# Reshaping a minibinder against a bacterial peroxiredoxin

The target is a peroxiredoxin from Pseudomonadota, or possibly one domain of it: MTGLTVIVTTPDRVRFRAGLTLAIAQRALGGRVRLYCHEASVALLTQALRDDDDSAALASAGLPDRQGLIAMAQANGVTLIACQTGMAMMGLAMDGLADGVEAGGMMGLLADLGDDRLVTV

The starting design is a helical minibinder of 94 residues: LLRHLSRRARRQIAVMAYQFLAITADFYTEQFGDRDAARVLALFQSGRFREARREAARLARERRGSARGDFEAIALFIEEFGPDEAAEVLRELQ

Folding the sequences together gives this model.
């Protein structure tokens, strides 16, 4: 199965949910799946220091919140990658990210792209 | 492979590639204590470009996950530009 690389371009929670949903769905169909958060969007990969604003509403609808989707993506073998430049911009260290998130750069992502489909959200 | 580009275009790409090497090496040094990554940058900054390329290529084979791609990219850019362009970029960015 051809792989998929997803680039998250903005720190928008709605787009991030769509990106994670896309990644999980593709992973269920097979092939490797990587999701890379560019620049400021690395903030979406942080551990919750407090509940996201929409966590209660999502729970009431029976839907996972941001952290739940991250955990689900990783449990299904989606690789989550934080942009090194973005971490520097946001003052983040690896221990501030969700467990299992990797660090990487855009050039490294593309050097290792292979035959993956490449999408941005 | 970049030979068809103007001198100015090649220079801009070389600067971006050096910035990537520096950011990457500093990141792995600071976040993971990766002395081998620091050594790649130090070799490059000392003008030891063949050694820097060989060390980056070795790290690309030995590291796992996304780090593999990072060091693969570093090794490729050092090879693509060669020593004359690398030296020129170092002189301007110091």
């Amino acid at each position: 199965m051809t792989g998929l690389t997803v680039i998250v371009t903005t720190p928008d929670r709605v787009r991030f949910r769509a990106g994670l949903t896309l990644a999980i769905a593709q992973r269920a169909l097979g092939g490797r799946v990587r999701l890379y958060c560019h620049e400021a969007s690395v903030a979406l990969l942080t551990q919750a220091l407090r509940d996201d604003d929409d966590s209660a509403a999502l729970a009431s609808a029976g839907l996972p919140d941001r952290q739940g989707l991250i955990a689900m993506a990783q449990a299904n073998g989606v690789t989550l990658i934080a942009c090194q430049t973005g971490m520097a911009m946001m003052g983040l260290a690896m221990d501030g990210l969700a467990d299992g998130v990797e660090a990487g750069g855009m050039m490294g992502l593309l050097a290792d792209l292979g035959d993956d489909r490449l999408v941005t959200v | 492979l970049l030979r068809h580009l103007s001198r100015r275009a090649r220079r801009q790409i070389a600067v971006m590639a050096y910035q990537f090497l520096a950011i990457t090496a500093d990141f792995y040094t600071e976040q993971f204590g990766d002395r081998d990554a620091a050594r790649v940058l130090a070799l490059f900054q000392s003008g030891r470009f063949r050694e820097a390329r060989r060390e980056a290529a070795r790290l690309a084979r030995e590291r796992r996950g996304s780090a593999r791609g990072d060091f693969e990219a570093i090794a490729l850019f050092i090879e693509e530009f060669g020593p004359d362009e690398a030296a020129e970029v170092l002189r301007e960015l110091q």

The site of interest on the target includes a helix carrying Q84, T85, M87 and A88, followed by a nonpolar stretch from L92 to M94. Strands contribute I81 and the segment from E102 to G104, which leads through G105 into a helix bearing M107, G108, A111 and the acidic D112. A loop adds the basic R32.

All structures here are computer models, and every effect on binding is predicted from them, not measured. Each variant is made from the best design so far, called the current lead, and compared with it. The first lead is the starting design, which has no reliable placement on the target.

## Binder helices 1 and 4

A73→V, in binder helix 4, ranks worse than the starting design. Valine is bulkier than alanine and generally less comfortable in a helix, and either property might matter. Neither design docks convincingly, however, so there are no contacts to test these ideas against. A73 stays.

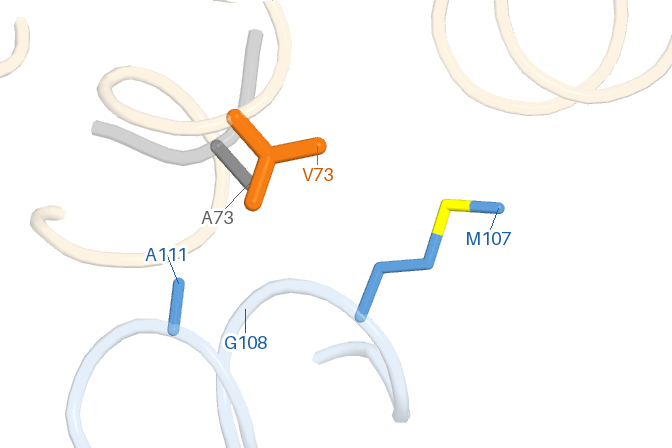
Binder substitution A73→V, with the old side chain in gray, the new one in orange, and target M107, G108 and A111 in blue. In every panel, a dashed line is a polar contact in that particular model; the description keeps to bonds found in a majority of the models.

The double substitution Y28→L/R68→D is predicted to be deleterious. It removes an aromatic ring and its hydroxyl from helix 1 and turns a positive charge negative on helix 4. The binder's position is uncertain both before and after, and the loss cannot be assigned to either change. Both are dropped.

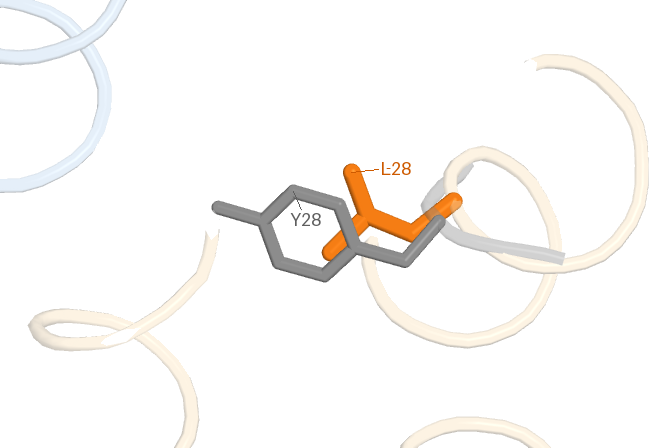
Y28→L, with the old binder overlaid on the new pose and no target residue near enough to draw.

S66→A, in helix 4, is predicted to be neutral. This variant does settle into a defined pose, in which A66 lies against target I81 and its backbone forms a hydrogen bond with target E102. Neither interaction needs the serine hydroxyl. Plausible contacts do not guarantee a better ranking, though, and the starting design remains the current lead.

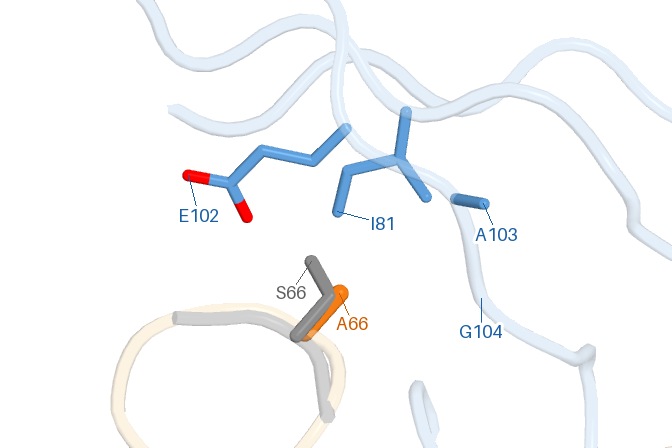
S66→A beside target I81, E102, A103 and G104.

With F20→Y/S66→Y, the design is a poorer predicted binder. Position 20 in helix 1 gains only a hydroxyl, while position 66 exchanges a small side chain for a large ring. That ring may be hard to accommodate, but the variant has no dependable pose and the two effects cannot be separated. Neither tyrosine is kept.

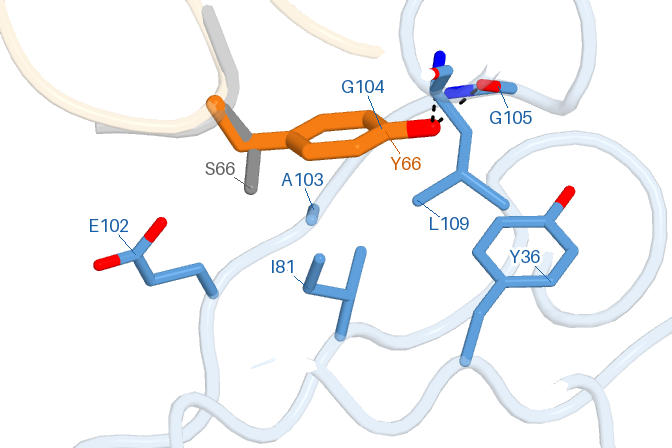
S66→Y among target Y36, I81, E102 to G105, and L109.

F27→D, in helix 1, is predicted to diminish binding. A large hydrophobic ring gives way to a short acid, which is costly to bury and tends to destabilize helices. With no trustworthy complex for either design, this explanation rests on general chemistry alone. The lead retains F27.

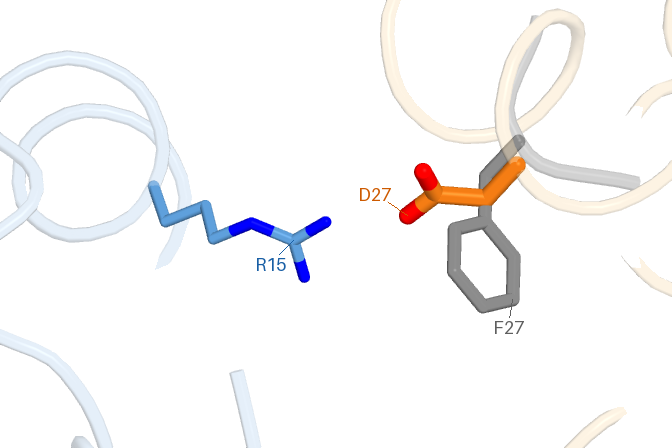
F27→D near target R15, with the old binder overlaid on the new pose.

The F20→R variant ranks about level with the starting design. It adopts a defined pose in which the arginine, on helix 1, forms a hydrogen bond with target T85. Position 20 thus appears to tolerate a long polar side chain in place of a ring, but the substitution offers no clear advantage and is not carried forward.

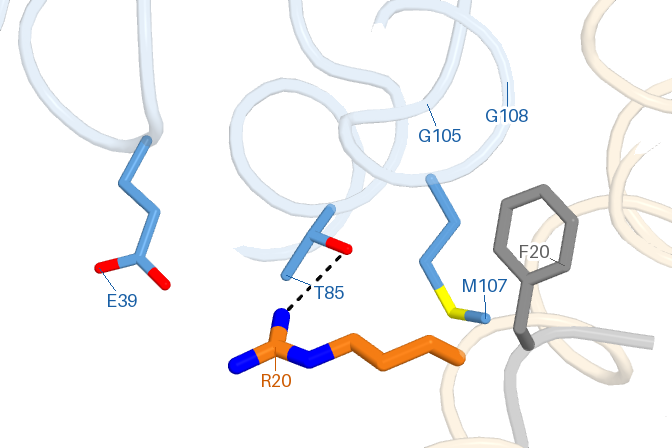
F20→R with target E39, T85, G105, M107 and G108.

## The target's Q84 helix and the charges around D112

I23→F, also in helix 1, is predicted to boost binding. Whereas the isoleucine design cannot be placed with confidence, this variant docks with F23 resting on target Q84, T85 and A88. A broad, flat ring probably covers this helical surface better than a branched side chain does, with the small A88 leaving room for it to approach. This variant becomes the current lead, and its pose provides contacts against which to read other changes.

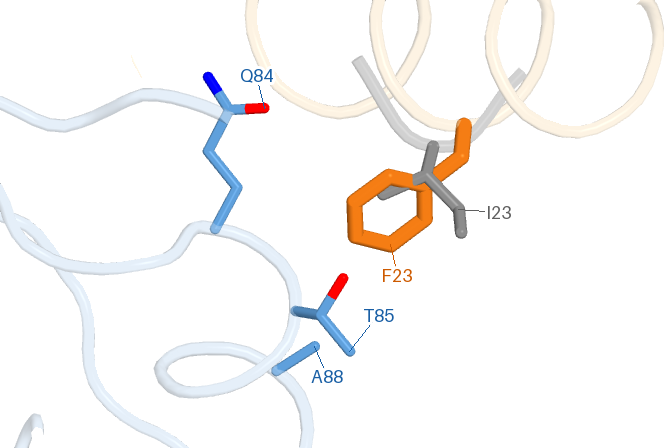
I23→F against target Q84, T85 and A88.

L90→A, in binder helix 5, leaves the ranking essentially unchanged. Neither leucine nor alanine makes lasting contact with the target, which is consistent with the lack of effect. The lead keeps L90.

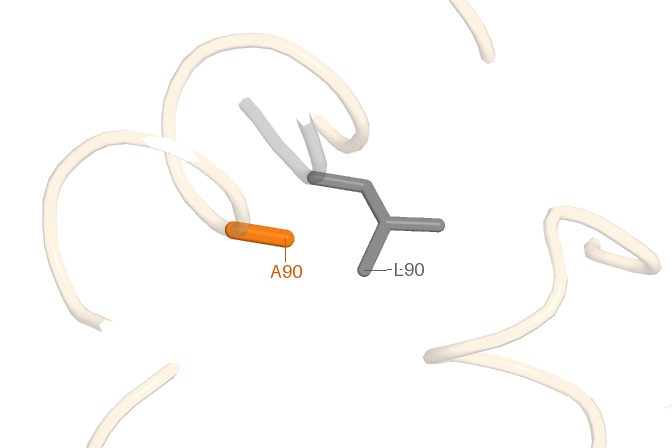
L90→A, with no target residue close enough to show.

R68→L, in helix 4, ranks far worse than the current lead. In the lead, R68 forms a salt bridge with target D112, although it also lies near the like charge of target R32. Leucine removes both the attraction and the repulsion, and the binder no longer has a well-defined position. The salt bridge seems to be worth more than the nearby positive charge costs, and R68 is retained.

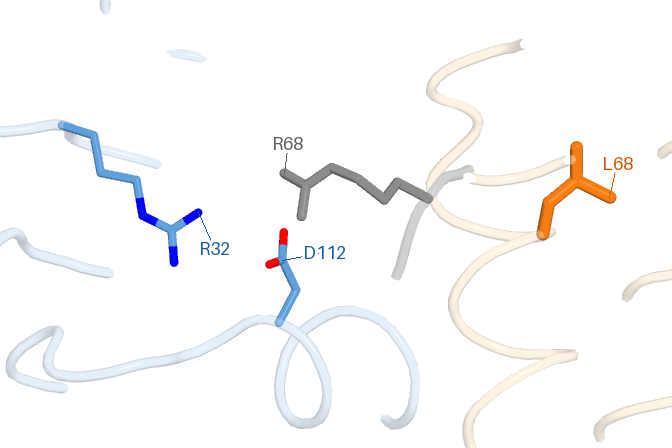
R68→L with target R32 and D112, the variant superimposed on the earlier design's pose.

The pair F27→H/D70→K is predicted to be strongly deleterious. In the lead, F27 nestles against target Q84, M87 and A103, while D70 on helix 4 forms hydrogen bonds with target Q84 and the backbone of G105. Histidine offers a smaller, more polar ring, and a charged lysine side chain cannot accept hydrogen bonds as aspartate does. Either change could explain why the variant has no reliable pose, and both are discarded.

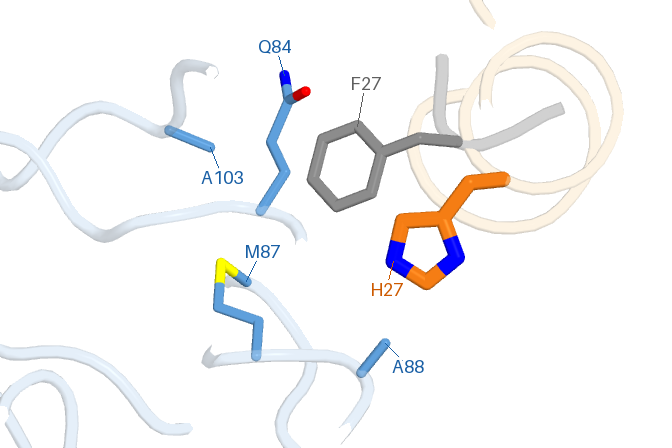
F27→H with target Q84, M87, A88 and A103, the variant superimposed on the earlier design's pose.

F27→M, on its own, yields a far poorer predicted binder. Methionine preserves the hydrophobic character of the side chain facing target Q84, M87 and A103, yet the docking becomes uncertain. Hydrophobicity alone therefore seems insufficient, and this patch probably favors the flat, rigid, nonpolar ring of phenylalanine. That reading also fits the aspartate and histidine variants. F27 stays.

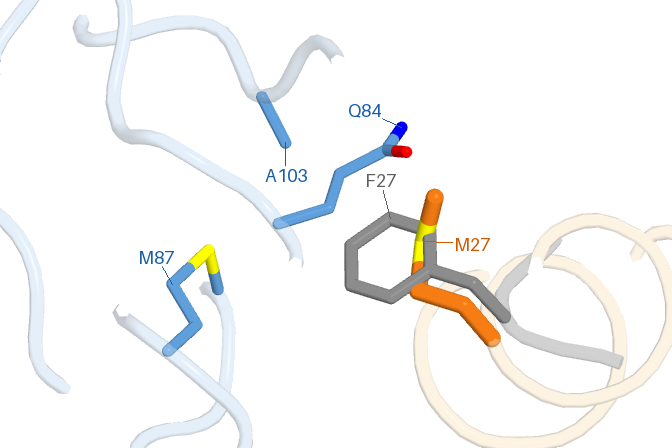
F27→M with target Q84, M87 and A103, the variant superimposed on the earlier design's pose.

## Around target M107, M94 and G105

R35→P/F77→I ranks better than the current lead. Position 35, in helix 2, has no persistent contact with the target as either arginine or proline. On helix 4, F77 packs against target M107, whereas I77 only grazes it, and elsewhere a hydrogen bond between binder Y28 and target Q84 disappears.

These contacts do not explain the gain. An adjustment within the binder's own fold is possible, but neither substitution can be credited separately. Both pass into the new lead.

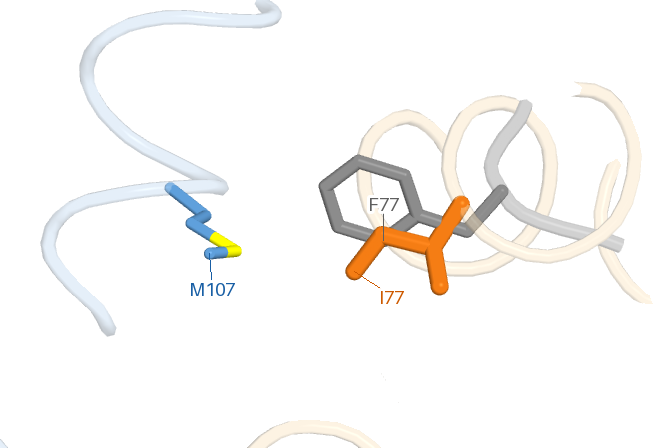
F77→I next to target M107.

Q31→W/G65→K is predicted to diminish binding sharply. In the lead, Q31 on helix 1 lies against target A93 and forms a hydrogen bond with the backbone of M94, while the loop residue G65 just brushes target E102 and D112. The variant cannot be placed reliably. Tryptophan may be too large to reproduce the glutamine's fit, and lysine, despite the acids nearby, may crowd the loop or restrict a backbone shape that glycine allows. Their effects are not separated, and the lead is unchanged.

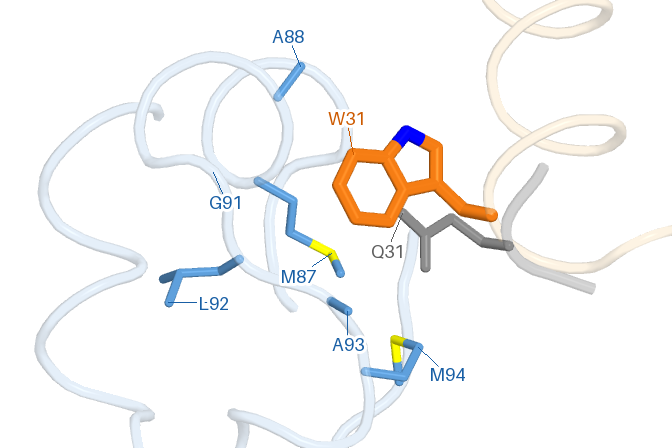
Q31→W with target M87, A88 and G91 to M94.

The F27→H/D70→S variant ranks far worse. It has no convincing pose to replace the lead's, in which F27 meets target Q84, M87 and A103 and D70 bonds to Q84 and the G105 backbone. Serine is a milder replacement for aspartate than lysine, but the pair still fares badly and is dropped. It is tempting to conclude that D70 is indispensable. Both variants at that position also carry F27→H, however, which could account for the losses by itself.

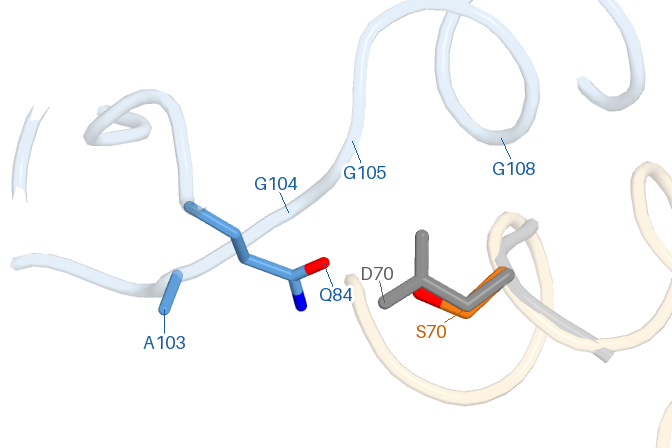
D70→S with target Q84, A103, G104, G105 and G108, the variant superimposed on the earlier design's pose.

## Binder helix 4 and the target helix from M107 to D112

F81→I, in helix 4, is predicted to be beneficial. Neither side chain is in steady contact with the target, so the interface offers no direct explanation. The smaller residue might alter how the binder's helices sit together, though this is conjecture. I81 joins the current lead.

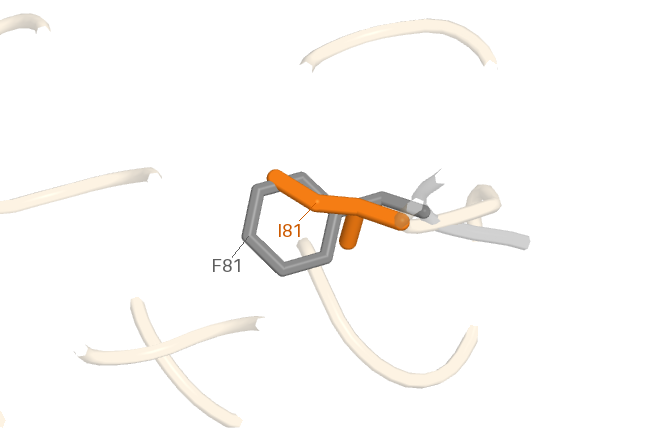
F81→I, with no target residue within drawing range.

F20→Q/E72→K gives a better predicted binder. On helix 1, Q20 lies against target M107, as the phenylalanine does in the lead. On helix 4, E72 places a negative charge near target D112, whereas K72 forms a salt bridge with it and packs against both A111 and D112. Binder Q31 also gains a hydrogen bond to the backbone of target L92.

Turning repulsion into attraction is an appealing explanation, especially as lysine's hydrocarbon stem suits a neighboring alanine. No variant isolates K72, however, so the gain belongs to the pair, and both substitutions are kept.

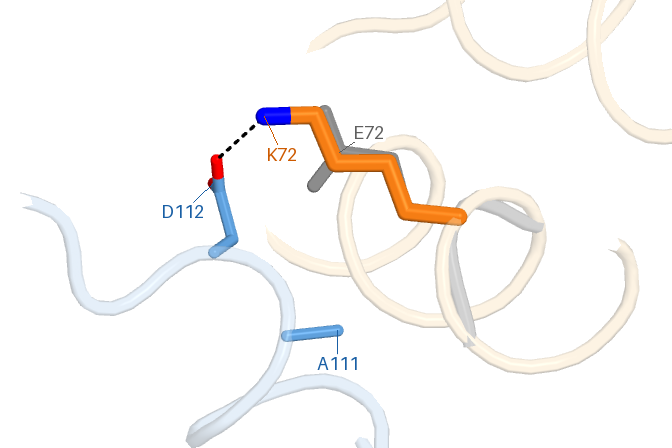
E72→K beside target A111 and D112.

## The interface as a whole

The best design overall carries F20→Q/I23→F/R35→P/E72→K/F77→I/F81→I. It ranks far better than the starting design and has a confidently modelled interface.

Its sequence is: LLRHLSRRARRQIAVMAYQQLAFTADFYTEQFGDPDAARVLALFQSGRFREARREAARLARERRGSARGDFKAIALIIEEIGPDEAAEVLRELQ

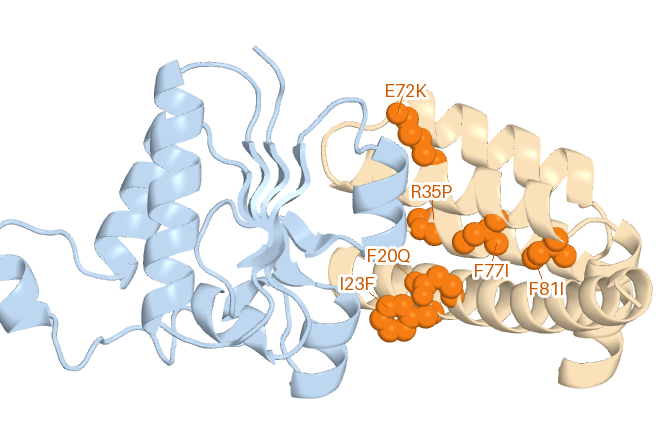
The whole final complex, with the target in pale blue, the binder in pale orange, and side chains that differ from the start as orange spheres.

The predictions favor a binder that presents helices 1 and 4 to this site. On helix 1, they favor phenylalanine at both 23 and 27, the first covering target Q84, T85 and A88 and the second meeting Q84, M87 and A103. Single substitutions support each choice. Farther along, the amide of binder Q31 suits the target backbone at L92 and M94, and binder F32 supplies nonpolar contact with M94, although neither position is tested alone.

On helix 4, the favored design directs positive side chains at 68 and 72 toward target D112, with the more direct evidence for R68. Short polar residues provide hydrogen bonds, from binder D70 to target Q84 and the G105 backbone, and from binder S66 to target E102, though alanine at 66 is neutral in the starting design. Binder Q20, A73 and I77 together pack around target M107, which does not appear to need an aromatic partner. P35 and I81 belong to the favored design without an evident contact role.

The predictions argue against replacing binder F27, even with the hydrophobic methionine, and against removing the positive charge at 68. With less certainty, because the evidence comes from paired substitutions or uncertain poses, they also discourage an acid at 72, the loss of D70, and bulkier residues at 31, 65, 66 and 73.